# Designing a minibinder for a putative viral endodeoxyribonuclease

The target is a putative endodeoxyribonuclease from a viral metagenome.

Target sequence: MRWTEQEWEDYAEGLRQARIRVERQRGMLIVIFGRPIAKKRPRFVRRGKFVSTYNCQETEEGRWLWEAKGQIHEMLTGPITMKCNFFFARPKSHFGTGKNHNKLKSSAPTFHTQTPDIDNLQKFVKDCLNGIAYKDDCQIIYVEASKMWAEADERTEIILM

Starting binder: MSFRRLLRAILYIASRKLSAEQVKELGKELRKANADFIENHDPYSDKDLKKFAKELAKIAKSFGVNFDEKDLFNILKVDVKNGD

Modelled complex:
Amino acid sequence: MRWTEQEWEDYAEGLRQARIRVERQRGMLIVIFGRPIAKKRPRFVRRGKFVSTYNCQETEEGRWLWEAKGQIHEMLTGPITMKCNFFFARPKSHFGTGKNHNKLKSSAPTFHTQTPDIDNLQKFVKDCLNGIAYKDDCQIIYVEASKMWAEADERTEIILM
Amino acid sequence: MSFRRLLRAILYIASRKLSAEQVKELGKELRKANADFIENHDPYSDKDLKKFAKELAKIAKSFGVNFDEKDLFNILKVDVKNGD
Repeated sequence: MRWTEQEWEDYAEGLRQARIRVERQRGMLIVIFGRPIAKKRPRFVRRGKFVSTYNCQETEEGRWLWEAKGQIHEMLTGPITMKCNFFFARPKSHFGTGKNHNKLKSSAPTFHTQTPDIDNLQKFVKDCLNGIAYKDDCQIIYVEASKMWAEADERTEIILM
Repeated sequence: MSFRRLLRAILYIASRKLSAEQVKELGKELRKANADFIENHDPYSDKDLKKFAKELAKIAKSFGVNFDEKDLFNILKVDVKNGD
């Protein structure tokens, strides 16, 4: 299910107001649109070749980083509280068929209990923001995270305080 | 559609500098450019995507918001590759 244009505009205005409140408290509200990304183990052993991961702007990770950098205007110093909300689109099997294809089944799960694991999602965020939003992720002294089905569009919401 | 992610990212980033009304107008102009692109161009052509990235950057700049054309091109390629 996707936001209508009006629902998107309402969400965007709510975000704008929330960002003002967070920044007034010297924090950051970062929102990355698209499917949340989880930290993964390398599948390959280096074979003496250069790894061509420097096309990072042509990958989902590079896109994520570009979007984050556009929202970060200063580094946080001192201890940091991090809150992450990860929103995943529901698969088609959660919805009815035919005329009911936009209606959620009564049997659809309330909670997102599938991969990726929430700790891998959190690790990706911590690693990507290292050197951008803060100098070292050891500055983070408290973390909240939730993994959920999106009410509409997939995204990652991050508050740093 | 892959453009929705990029549109929303641009608008959220821009909303730091722009009023709510300006963000609405920027959104309208970006959607208009996308509609023209879909009608007249090939989303799988790097040449066409580079032109589109340049047009998007030009529109944002007319509102006082700067985006690097090369970044936008790379993002368009990622979004087309993952497009629905």

Every structure and binding effect described here is computed, not measured.

## Helix 1 and the target's W8, R19 and F33

Binder R8 lies against target W8 and F33 and forms a salt bridge with D153, while binder F67 rests on target W66. With R8→H and F67→V, is the design predicted to bind less or more avidly than the start?

Much less avidly. H8 keeps the aromatic contacts but loses the salt bridge, and V67 hardly reaches W66. Either loss could matter.

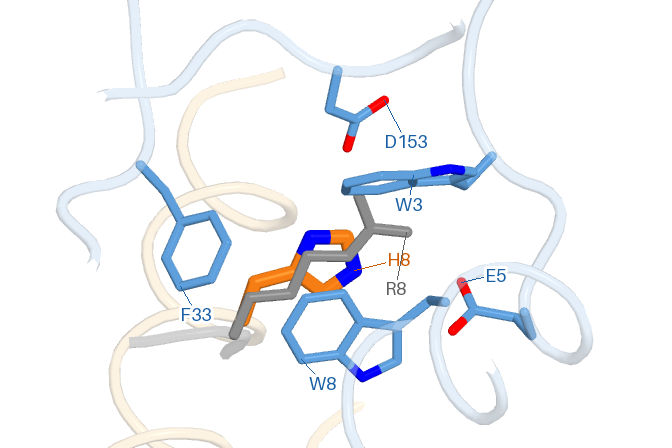
R8→H near target W8, F33 and D153, with the old side chain gray, the new one orange and target residues blue. The close-ups each come from a single predicted structure, whose polar contacts are dashed; the description keeps to bonds found in a majority of the models.

Binder R16 pairs with target E23 and hydrogen-bonds to H73, but sits near the positive R19. Binder A20 grazes target E13 and R16. How does predicted affinity respond to R16→G and A20→Q?

It rises, and this design becomes the running best. G16 gives up the arginine's bonds, Q20 settles against E13, and binder R31 gains a salt bridge to target E9. Less repulsion and the added contacts may outweigh the losses.

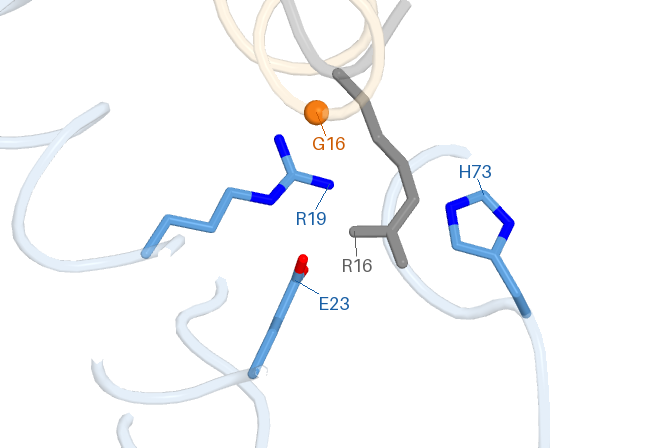
R16→G near target R19, E23 and H73.

Binder R8 still pairs with target D153, and binder D71 touches target W66. Would you expect R8→E and D71→P to destabilise the complex?

Yes, it is likely destabilised. E8 keeps the aromatic contacts but brings a negative charge close to D153. P71 nearly loses W66, and proline may also strain helix 4.

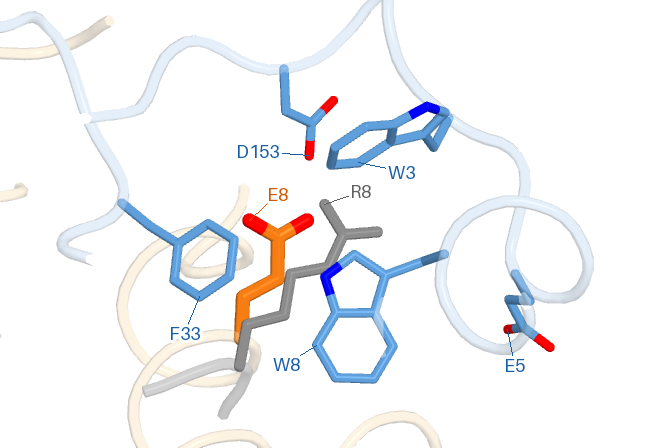
R8→E beside target W8, F33 and D153.

## Around the target's R63 and W66

Binder D71 leans on target W66, while binder D79 forms a salt bridge with target R63 near the acidic E60. What is the predicted binding outcome of D71→E and D79→E?

Improved binding, so both changes enter the running best. The longer E71 adds a hydrogen bond to W66. E79 loses its salt bridge but escapes E60, so the gain could come from either position.

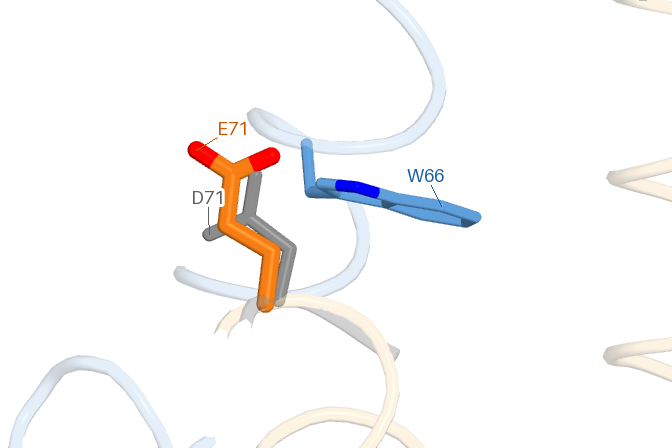
D71→E beside target W66.

Binder L6 and F67 both contact target W66, G16 skims target R19, and K77 has no lasting partner. Are L6→M, G16→Q, F67→D and K77→S together harmful or helpful?

Very harmful, apparently: the prediction cannot place the binder reliably. Putting a charge where an aromatic ring meets W66 is a plausible cause, though the other changes may contribute.

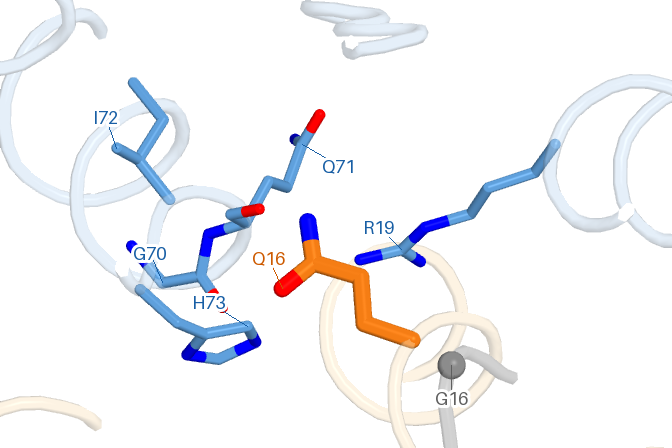
G16→Q near target R19, Q71 and H73, with the variant laid onto the earlier design's pose.

Binder R5 lies along target F33 and R63 and pairs with E60. Binder F67 meets target W66, E79 brushes target R63, and K81 pairs with target E58. Do R5→F, F67→D, E79→N and K81→Y strengthen or weaken the modelled complex?

They weaken it greatly, leaving no trustworthy binding arrangement. The changes remove the charges behind the E60 and E58 salt bridges and again put aspartate at position 67, so the blame cannot be assigned.

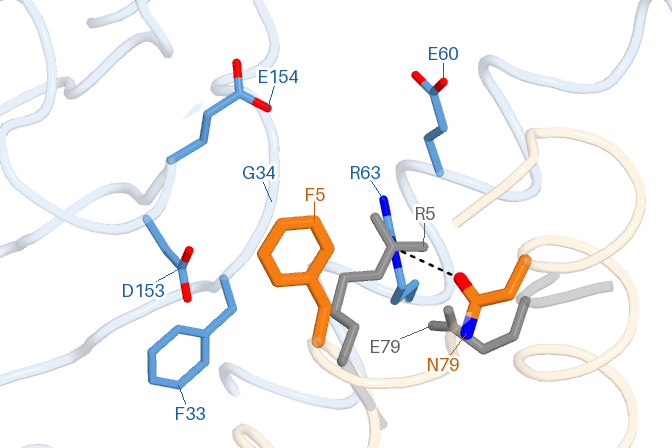
R5→F and E79→N near target F33, E60 and R63.

Binder K24 makes no consistent target contact, and E79 only brushes target R63. With K24→R and E79→Q, is the design predicted to bind less or more avidly than the running best?

Less avidly. R24 just reaches target E9, and Q79 still brushes R63. The contacts explain little, although neutralising position 79 may remove a longer-range attraction to R63.

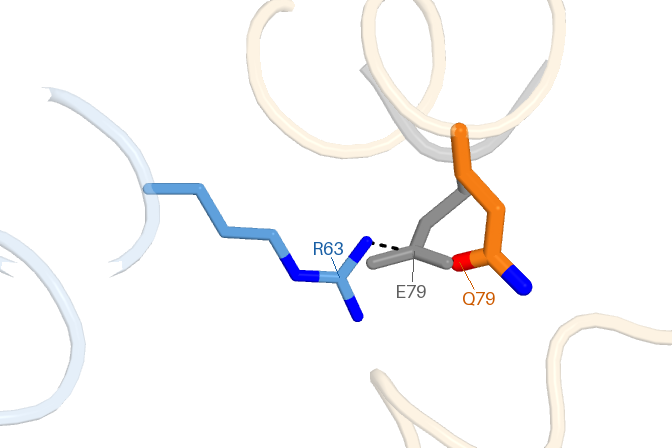
E79→Q beside target R63.

## Helix 4 and the rim of the interface

The backbone of binder L18 hydrogen-bonds to target R16, and binder I75 nestles against target R63 and W66. What happens to predicted affinity with L18→Y and I75→M?

It falls. Y18 loses the hydrogen bond, and binder R8 slips off target F33. M75 keeps both partners, though its longer, more flexible side chain may fit them less well.

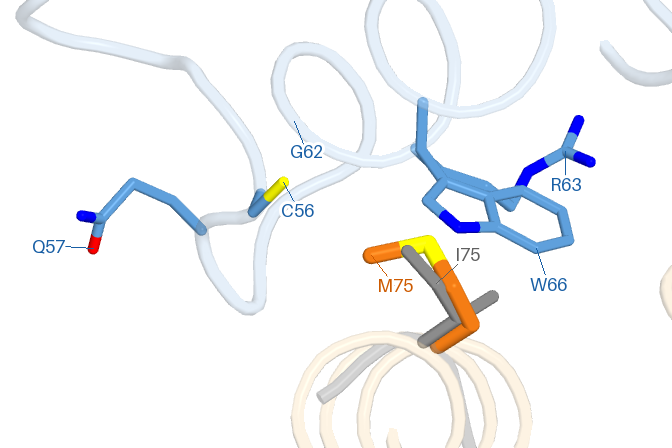
I75→M beside target R63 and W66.

Binder V23 is at the edge of contact with target R16, and F67 sits on target W66. Would you expect V23→F and F67→L to destabilise the complex?

No, its stability likely stays about the same, and the running best stands. F23 covers target A12 and R16, while L67 mostly withdraws from W66. A gain and a loss may cancel, or both may be minor.

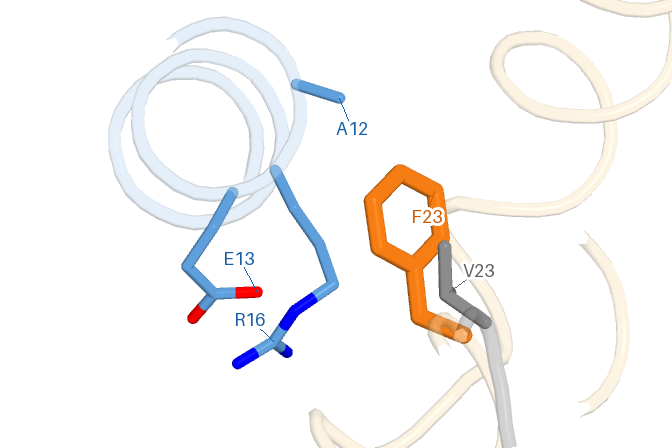
V23→F near target A12, E13 and R16.

Binder E79 lightly touches target R63, and K81 forms a salt bridge with target E58. How would you characterise predicted binding after E79→P and K81→I?

Severely impaired. P79 loses contact, I81 merely grazes target E60, and binder R31 loses its salt bridge to target E9. Proline probably distorts helix 4, and isoleucine cannot replace the lysine's charge pairing.

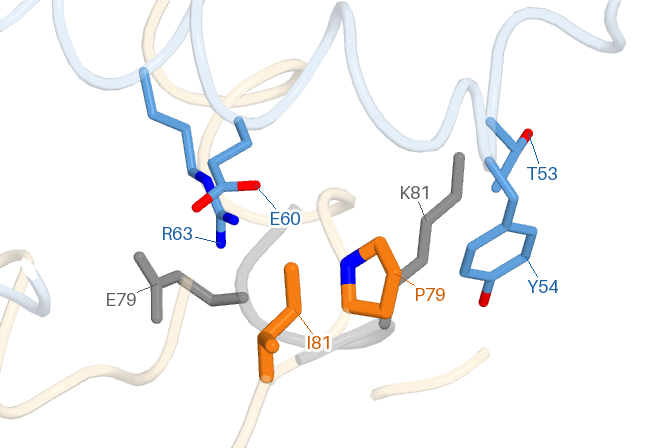
E79→P and K81→I near target E60 and R63, with the old binder laid onto the new pose.

## The faces of helices 1 and 2

Binder R4 lies against the similarly charged target R2, and binder L11 scarcely meets target W8. Are R4→M and L11→M harmful or helpful?

Neither, apparently, by the prediction, and they are not kept. M4 sheds both the repulsion and the contact, while M11 stays marginal. Neither position seems to contribute much.

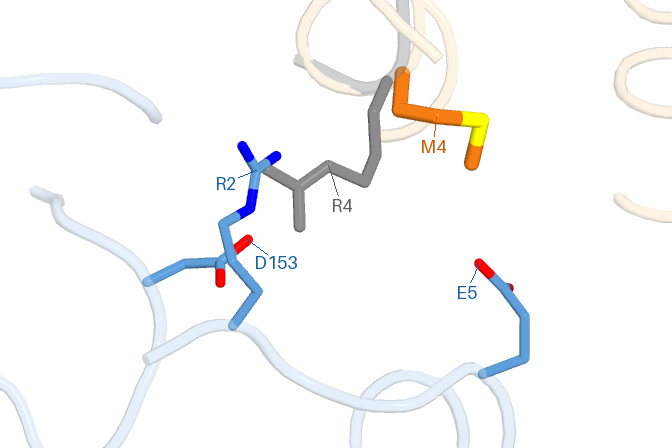
R4→M near target R2, E5 and D153.

Binder R5 spans target F33 and R63 and pairs with E60, whereas binder K77 has no regular partner. Do R5→G and K77→R strengthen or weaken the predicted complex?

They weaken it sharply. G5 offers only a backbone hydrogen bond to R63, and R77 still finds no partner. Losing the packing and salt bridge of R5 is the likelier cause, and glycine may also loosen helix 1.

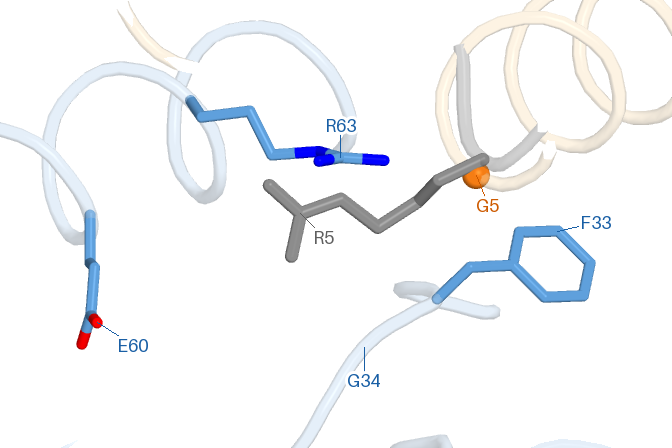
R5→G beside target F33, E60 and R63.

Binder L6 touches target W66, R8 engages target W8, F33 and D153, A9 abuts target E67, and R31 pairs with target E5 and E9. With L6→Y, R8→V, A9→L and R31→H, should the design bind less or more avidly than the running best?

Far less avidly, by prediction, with no dependable placement on the target. Bulkier residues at 6 and 9 may crowd the interface just as the arginines' salt bridges are removed.

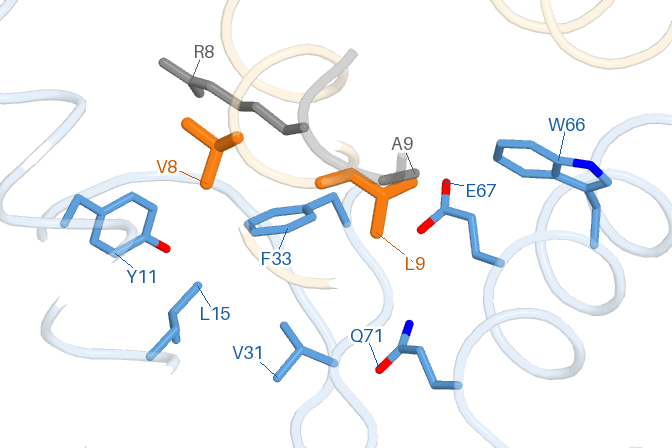
R8→V and A9→L near target F33, W66 and E67.

Binder Q20 rests against target E13, and E79 remains just within reach of target R63. How does predicted affinity shift with Q20→M and E79→L?

It falls steeply. Both new residues keep similar contacts, but binder S15 leaves target R16 and binder R31 loses target E9. Nonpolar side chains may suit these charged neighbours poorly, though the contacts hardly explain so large a drop.

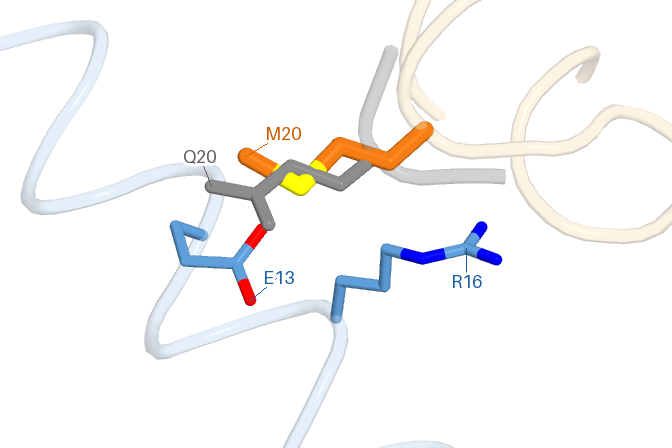
Q20→M beside target E13 and R16.

Binder R8 meets target W8, F33 and D153, and I13 covers target W66 and G70. Binder S15 touches target R16, and E71 hydrogen-bonds to target W66. Would you expect R8→Q, I13→N, S15→Y and E71→M to destabilise the complex?

Yes, it is likely much destabilised, and no convincing docked structure emerges. A salt bridge, a hydrophobic contact and a hydrogen bond are all put at risk, so no single cause stands out.

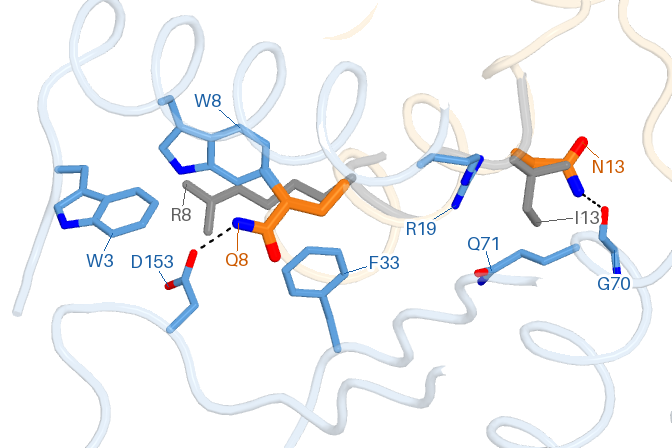
R8→Q and I13→N near target W8, F33, G70 and D153.

## The target's helix at E67 and strand at V31

Binder A9 abuts target E67, I75 lies on target R63 and W66, E79 brushes R63, and D84 has no stable partner. What binding outcome is predicted for A9→S, I75→V, E79→D and D84→Q?

Improved binding, and all these changes pass into the running best. S9 hydrogen-bonds to R63 and E67 and touches W66, V75 keeps its partners, and Q84 stays free. D79 restores the R63 salt bridge despite nearing target E60, and binder R5 regains a hydrogen bond to the backbone of target F33. The added polar bonds plausibly explain the gain, though no change is tested alone.

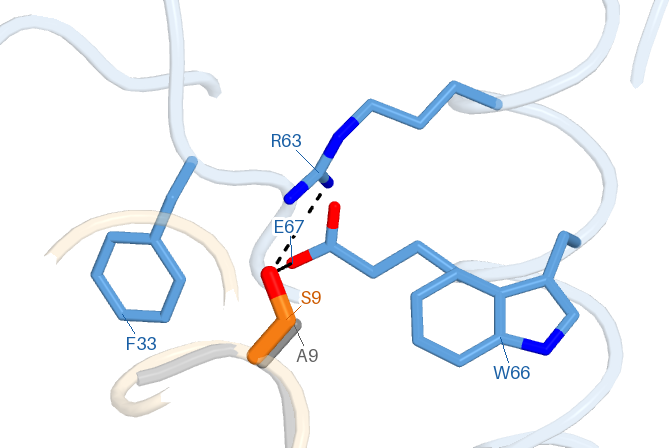
A9→S beside target R63, W66 and E67.

Binder R5 pairs with target E60 and contacts F33, G34 and R63. Binder Y12 lies among target L15, R19, V31 and Q71, hydrogen-bonding to R19 through its own backbone and to the backbone of L29. Are R5→Q and Y12→M harmful or helpful?

Harmful, apparently, in the prediction. Q5 keeps F33 and R63 but loses the salt bridge. M12 contacts L15, V31 and F33 without the tyrosine's hydrogen bonds. Packing alone probably cannot replace these polar anchors.

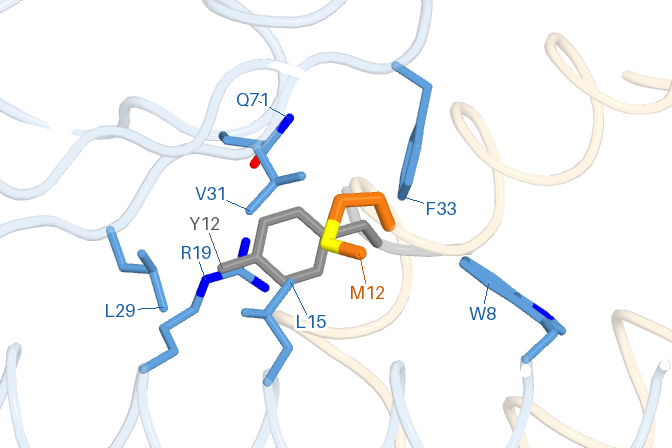
Y12→M among target L15, L29, V31 and F33.

## The whole interface

The best design overall carries A9→S, R16→G, A20→Q, D71→E, I75→V and D84→Q, with position 79 back at its original aspartate. It is predicted to bind far better than the start, through a confidently modelled interface.

Final binder: MSFRRLLRSILYIASGKLSQEQVKELGKELRKANADFIENHDPYSDKDLKKFAKELAKIAKSFGVNFDEKELFNVLKVDVKNGQ

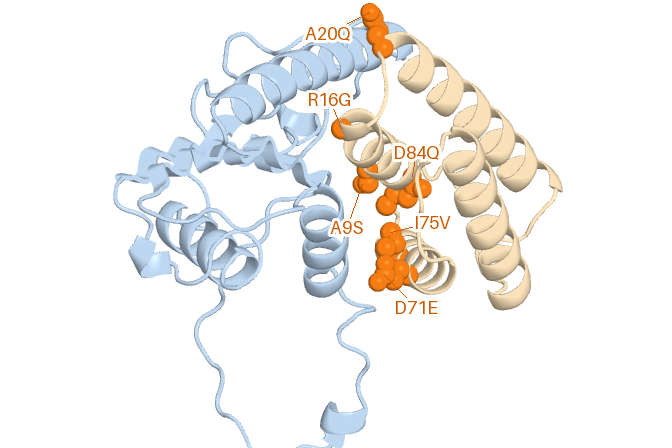
The final complex, with the target pale blue, the binder pale orange and side chains that differ from the start as orange spheres.

What does this target want from a binder? Because changes come in groups, each preference is an inference. The predictions favor arginines at binder positions 5 and 8, whose long side chains lie along target F33 while their charges reach E60 and D153. They favor tyrosine at 12, which combines packing with a hydrogen bond to the target's strand, and a small hydrogen-bonding residue at 9, beside target R63 and E67.

Around target W66, they favor hydrophobic binder residues at 6, 13, 67, 72 and 75, with glutamate at 71. An acid at 79 suits target R63, and every design without one fares worse. At the rim, binder Q20 and R31 suit target E13 and E5, while position 16 can do without a side chain.

The predictions argue against removing the charge at 5 or 8, placing aspartate at 67, putting proline in helix 4, and trading polar residues for nonpolar ones beside the target's acidic side chains.